The target is a sigma factor-like helix-turn-helix DNA-binding protein from an unclassified Streptomyces, possibly just one domain of it. Its site is a largely helical patch where nonpolar side chains lie among a few charged ones.

Target sequence: MDDDDSLLADSVGKALLVALGTLTPAERLAFVLHDLFAVPYDGIADVIGTSPAATRRLVGRARRRVRGAREADPAPVSPARRRELVDAFLTTTRAGDREGLPALLDPDVVVRTEAGVTTGALAVARGAADCSRHLSGIAVPALVEGRTGIALLRDGRVERTLAFTFVHDRIAVIDITTDPARAAQLDVTLL

Starting design, a 63-residue minibinder: MTEEEILERLEELAREIGSDIVFEIVERLRRGKESSRARFYAIELLLEILEEYMREERRRRRR

In silico complex, binder last:
Amino acid sequence: MDDDDSLLADSVGKALLVALGTLTPAERLAFVLHDLFAVPYDGIADVIGTSPAATRRLVGRARRRVRGAREADPAPVSPARRRELVDAFLTTTRAGDREGLPALLDPDVVVRTEAGVTTGALAVARGAADCSRHLSGIAVPALVEGRTGIALLRDGRVERTLAFTFVHDRIAVIDITTDPARAAQLDVTLL
Amino acid sequence: MTEEEILERLEELAREIGSDIVFEIVERLRRGKESSRARFYAIELLLEILEEYMREERRRRRR
């Protein structure tokens, strides 16, 4: 039994999930069709409605991003450090510090909501600033389904949650549950 | 979802796309020699990604 191989596979698996989260839906589909299902570029081009040359470039970008995540072979971010990053995120967001927030985010950070996906530290920071005018209630650090994150409370109820994934001492993925009915069904523990 | 349920869903999406490639993938998977955790994860992942792609395509076309 190769316990080292199992631990490495888990690390690569997490890195793959992060890298896939940073891709557009078309990029993600093209990468999976090519690398997991061995579909040639011509076939992928037919699926996504573009040229084979554009498909090759698209898959090439996706492969480089995935390879970079795997080569980084990230050490787990400690629970204490995760909490520090969450606290800094809250402080920076409350202060409206658009320049401080990107420093906490992976350059290719992915925010996922029911409405869609936003990628990139600058785009995410801009989005956070735009949404801050509509924040009401209390934002507190929390475990959301066991993941370090944030719960937004209004009238004593969880209205919204953010669950973070951490890579390379930065926030790499933010999963936001924006529907209060769905958020109320999550296992949330305030920290 | 069972593997068969996933494959049936993939066929529905392939029909919507109008591409033989996804049908060809499903046929290869049905003929597949072994069932493994890695194979099952791969087809679950393909379904998730294809569904998201189709949702984004529908959203784009409505604009």

The binder's second helix lies against the target's F37, V39 and V47, while its third runs over the target's L20, P25, L29 and V32. All structures and binding outcomes here are computed, and none has been measured. Each mutant is made from the template, meaning the best design so far, and compared with it.

Problem: Would a mutant with R28E, E52L and R59E be predicted to lose its grip?

Solution: Yes, its grip should loosen. The binder's R28 hydrogen-bonds to the backbone of target F37, and glutamate loses that bond. Position 52 gives up its packing on target P25 and only grazes target R28, while 59 makes no lasting contact either way. Either loss could explain the drop.

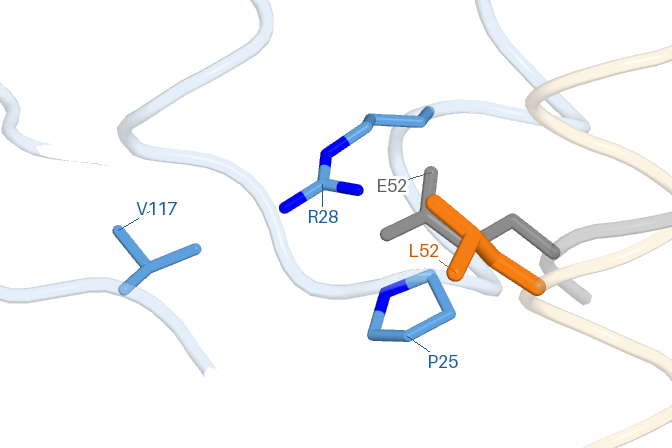
E52L near target P25 and R28, with the old side chain gray, the new one orange and target residues blue. Each close-up shows one of several predicted models, with close polar atoms joined by dashes; the discussion ignores those that don't recur across predictions.

Problem: How do I21V, R28P and I49R affect the computed favourability of binding?

Solution: It falls sharply, and no reliable complex emerges. The binder's I49 packs against target R28, L29 and V32, a probably unwelcoming spot for another positive charge. Proline may also disrupt the second helix.

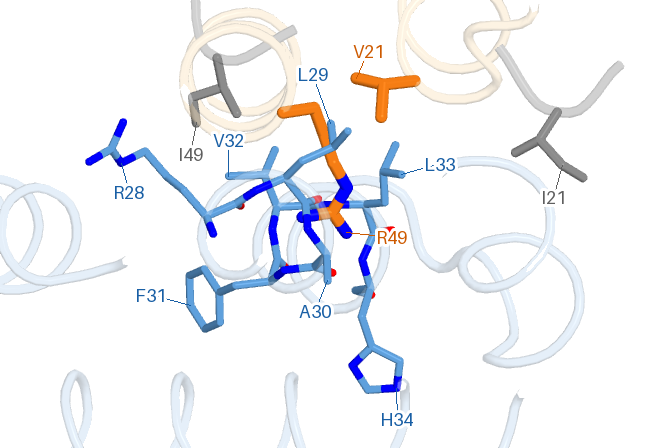
I49R and I21V, overlaid on the template's pose, with target R28, L29 and V32.

Problem: Might a mutant with I25V, L46H and E52K be expected to bind more poorly?

Solution: Yes, far more poorly, with no convincing binding mode. The binder's I25 and L46 both rest on target F37. Shortening one and making the other polar plausibly weakens the packing around that ring.

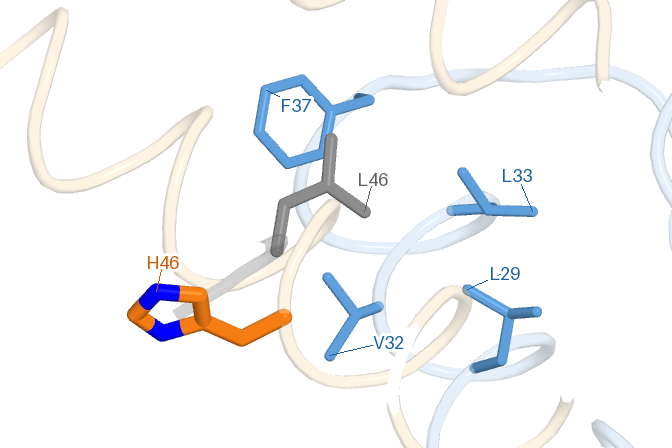
L46H, overlaid on the template's pose, with target V32, L33 and F37.

Problem: Do E52D, Y53E and R59M compromise predicted binding?

Solution: Yes, severely, and the binder's placement becomes uncertain. Its Y53 covers target P25, A26, L29 and I48 and hydrogen-bonds to the I48 backbone. Glutamate is a poor substitute for that broad ring, making it the likeliest cause.

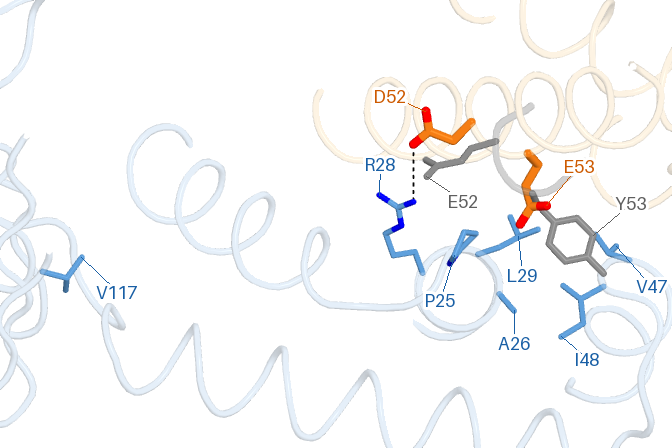
Y53E and E52D with target P25, A26, L29 and I48.

Problem: Is complex formation predicted to be favoured or disfavoured by V22I, F40Y and Y41M?

Solution: Favoured, and this mutant becomes the template. None of these positions had a steady target contact. Now the binder's M41 packs against target A9 and its I22 brushes target L33, while Y40 still makes none. The added nonpolar contact may account for the gain.

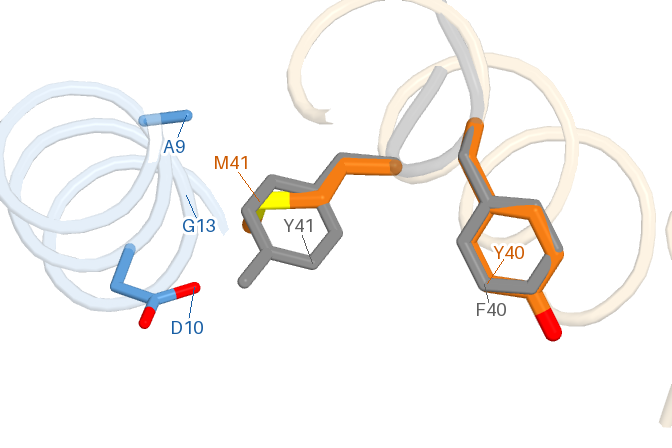
Y41M and F40Y, with the old binder overlaid on the new pose, near target A9, D10 and G13.

Problem: Real talk, are S19Q, L46R and I49V bad news for predicted binding?

Solution: Yes, very bad, and no trustworthy pose remains. The binder's L46 sits on target V32 and F37, where arginine would probably bury a charge. The other edits alter residues touching target V47 and L29, so they may contribute too.

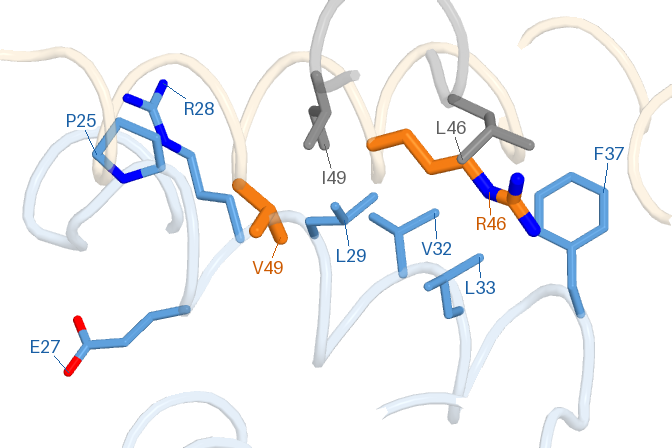
I49V and L46R, overlaid on the template's pose, with target L29, V32 and F37.

Problem: With A42S, L46F and L50K, would the modelled grip slip?

Solution: Yes, drastically, leaving no dependable complex. Phenylalanine keeps binder position 46 nonpolar but may be too bulky beside target V32 and F37. Lysine also puts a charge where the binder's L50 meets target L29.

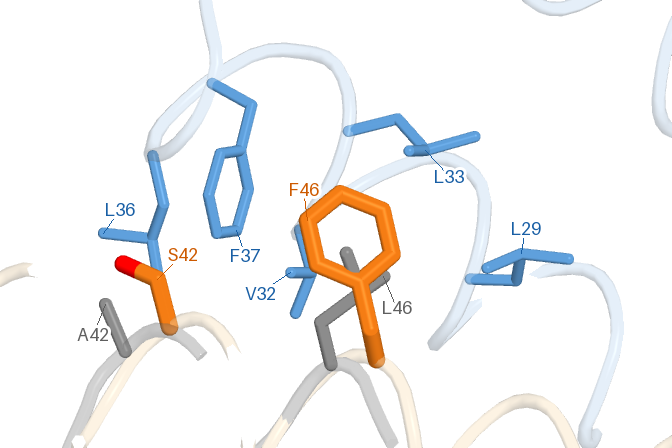
L46F and A42S, overlaid on the template's pose, with target V32, L36 and F37.

Problem: What do I21D, Y53R and E56P do to the predicted favourability of binding?

Solution: It goes down, and the binder adopts a different pose. Its D21 keeps contact with target G43 but loses V39 and V47, and sits near the like-charged target D46. The binder's R53 hydrogen-bonds to the backbone of target D46 and V47 but lacks the tyrosine's packing, and its P56 loses target P25. The new bonds apparently cannot make up for all this.

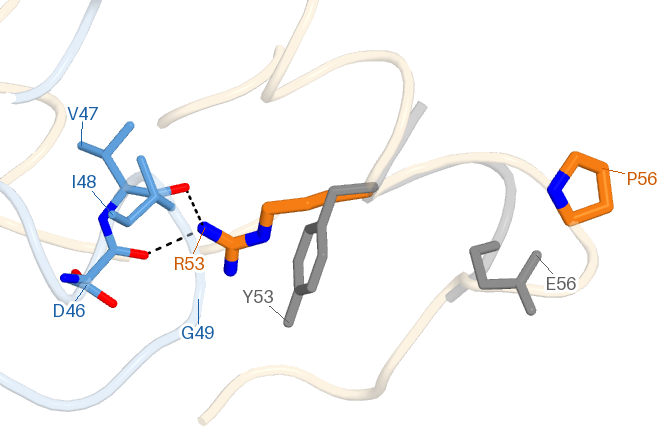
Y53R and E56P, with the old binder overlaid on the new pose, near target D46, V47 and I48.

Problem: Should we expect poorer binding from M41I and L46Y?

Solution: Yes, much poorer, with no credible pose. Like phenylalanine, tyrosine may crowd target V32 and F37. Isoleucine could also disturb the contact that the binder's M41 makes with target A9.

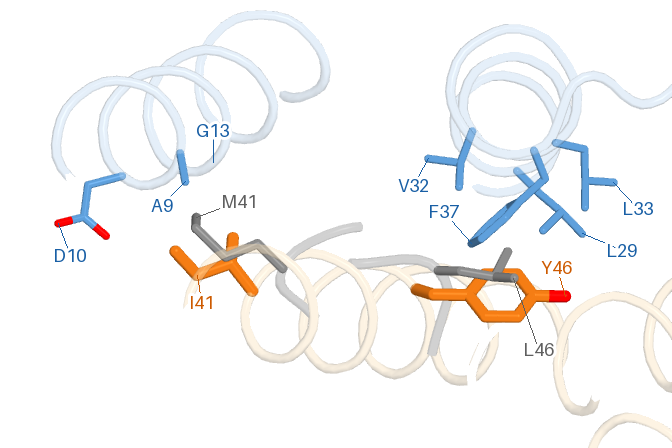
L46Y and M41I with target A9, V32 and F37.

Problem: Do I21V and I49A compromise binding in the prediction?

Solution: No, they improve it, and both carry forward. The binder's V21 still packs against target V39, G43 and V47. Its A49 keeps target R28 and L29 but loses V32, while its L46 picks up target L33. Smaller side chains may let the helices settle better, though the contacts alone don't establish why.

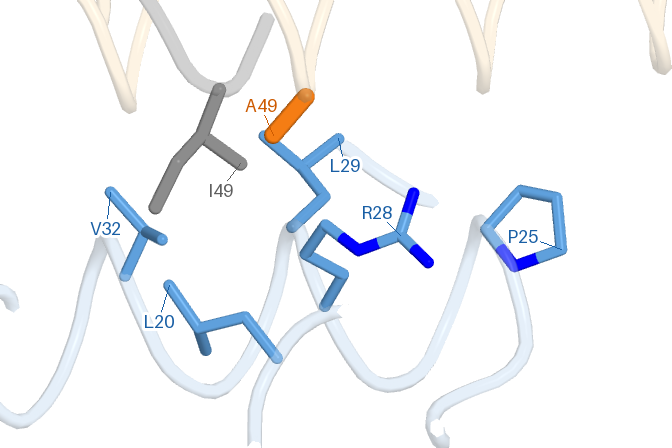
I49A with target R28, L29 and V32.

Problem: Do A42S, L46V and E52D favour or disfavour the computed complex?

Solution: They disfavour it, though a pose survives. The binder's S42 still meets target F37, and its V46 keeps target V32 and F37 but loses L33. Position 52 retains a salt bridge to target R28 but no longer packs on target P25. The shorter side chains at 46 and 52 seem to cover too little.

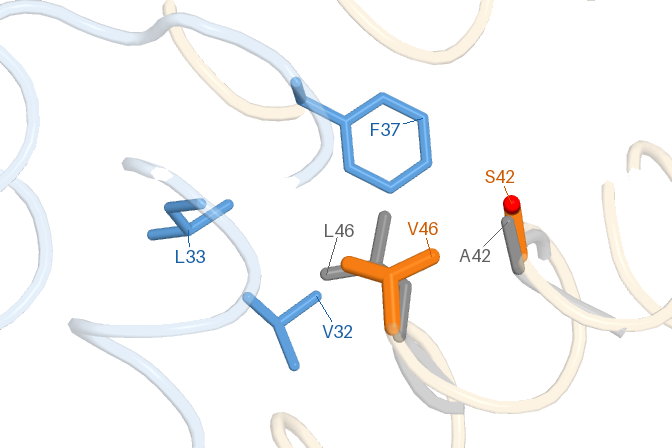
L46V and A42S, with the old binder overlaid on the new pose, near target V32, L33 and F37.

Problem: Honestly, are S19T, E48Y and E52T bad news for modelled binding?

Solution: No, good news: predicted binding rises, giving a new template. The binder's S19 only skimmed target V47, whereas T19 packs against it and hydrogen-bonds to target D46. Position 48 had no steady contact, but tyrosine reaches target L17 and R28. The binder's T52 trades the salt bridge and the P25 contact for a hydrogen bond to target R28.

Elsewhere, the binder's R37, M41 and A49 gain contact with target S6, G13 and V32 respectively. The broader footprint probably helps, though no single edit can take the credit.

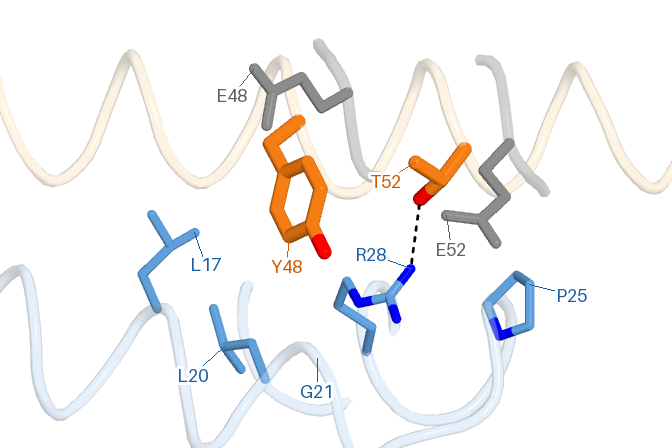
E48Y and E52T with target L17, P25 and R28.

Problem: Would A42V, L46N and L50F loosen the predicted grip?

Solution: Yes, greatly, and the binder finds no clear position. Asparagine puts a polar amide against target V32 and F37. The larger residues at 42 and 50 may also crowd target F37 and L29.

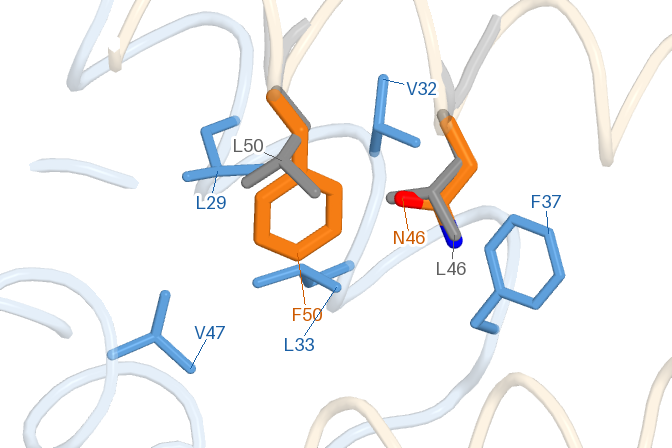
L46N and L50F, overlaid on the template's pose, with target L29, V32 and F37.

Problem: How does computed favourability respond to I25F, M41K and T52A?

Solution: It drops steeply, although a pose remains. The binder's F25 keeps target F37 but loses V39, its K41 only grazes target A9, D10 and G13, and its A52 cannot hydrogen-bond to target R28. Binder I22 gains target V47, but binder V21 and L29 lose target V39 and F37 respectively. The bulky ring may be displacing the second helix.

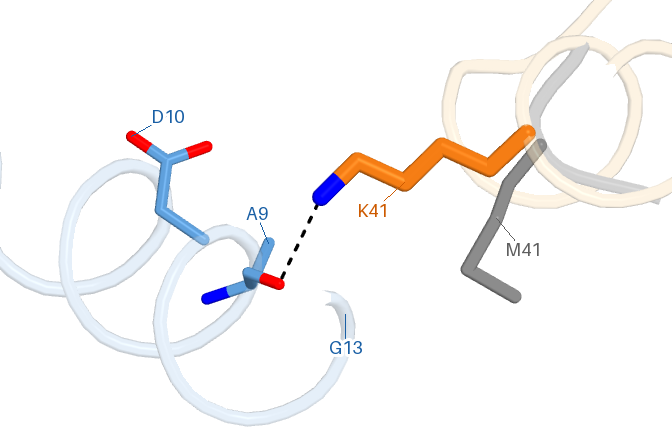
M41K, with the old binder overlaid on the new pose, near target A9, D10 and G13.

Problem: Might L46R and E56K be expected to weaken binding?

Solution: Yes, by a wide margin, with no reliable pose. Arginine again brings charge to target V32 and F37, which makes it the stronger suspect. Lysine also replaces the glutamate resting on target P25.

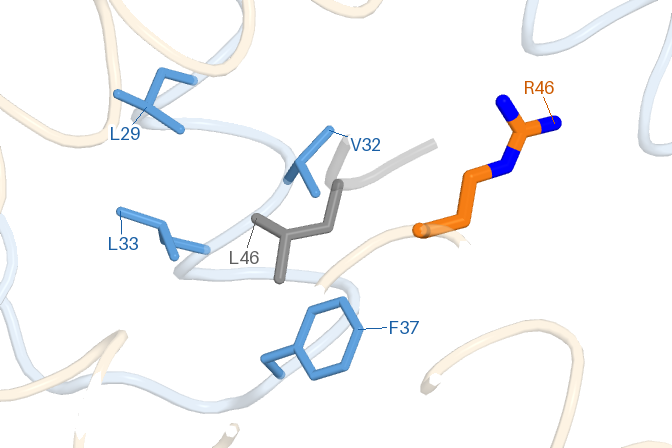
L46R, overlaid on the template's pose, with target V32, L33 and F37.

Problem: Do I22Q, R28V and L50R compromise predicted binding?

Solution: Yes, heavily, and no convincing complex forms. The binder's I22 and R28 have only glancing contacts in the template, whereas its L50 packs against target L29. Charge at 50 is therefore a plausible cause, as it was with lysine.

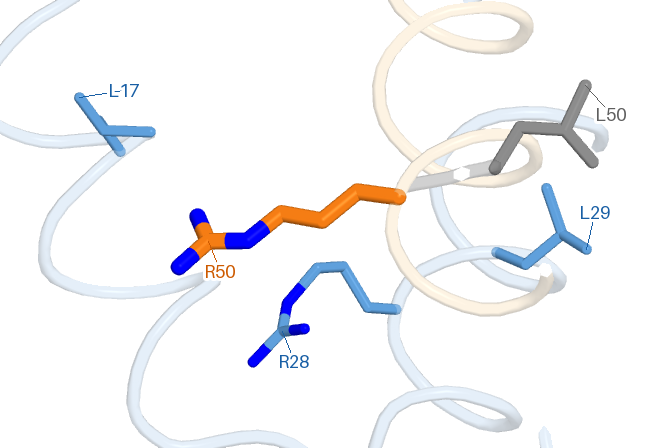
L50R, overlaid on the template's pose, with target R28 and L29.

The best design carries S19T, I21V, V22I, F40Y, Y41M, E48Y, I49A and E52T. It is predicted to bind far better than the start, with a confidently modelled interface.

Final design: MTEEEILERLEELAREIGTDVIFEIVERLRRGKESSRARYMAIELLLYALETYMREERRRRRR

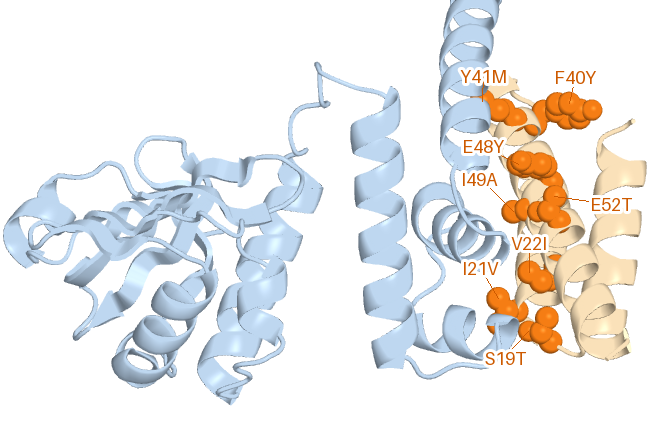
The final complex, with the target pale blue, the binder pale orange and side chains that differ from the start as orange spheres.

So what does this target want? Edits always came in groups, so the lessons for single positions are inferences. The predictions favour a closely fitted nonpolar core: binder V21 and I25 against target V39, binder I25, L29, A42 and L46 around target F37, binder L45 on target L16, L20 and L36, and binder A49 and L50 on target L29. Leucine looks especially important at 46, since every mutant that replaced it fared worse.

Around that core, they favour tyrosines at binder positions 48 and 53 for broad packing, methionine at 41 against target G13, and threonines at 19 and 52 to hydrogen-bond with target D46 and R28. The binder's R37 adds a salt bridge to target D10, and its E56 rests on target P25.

The predictions argue against charge at binder positions 21, 41, 46, 49, 50 and 53, polar side chains at 46, aromatic rings at 25, 46 and 50, and proline in the contacting helices.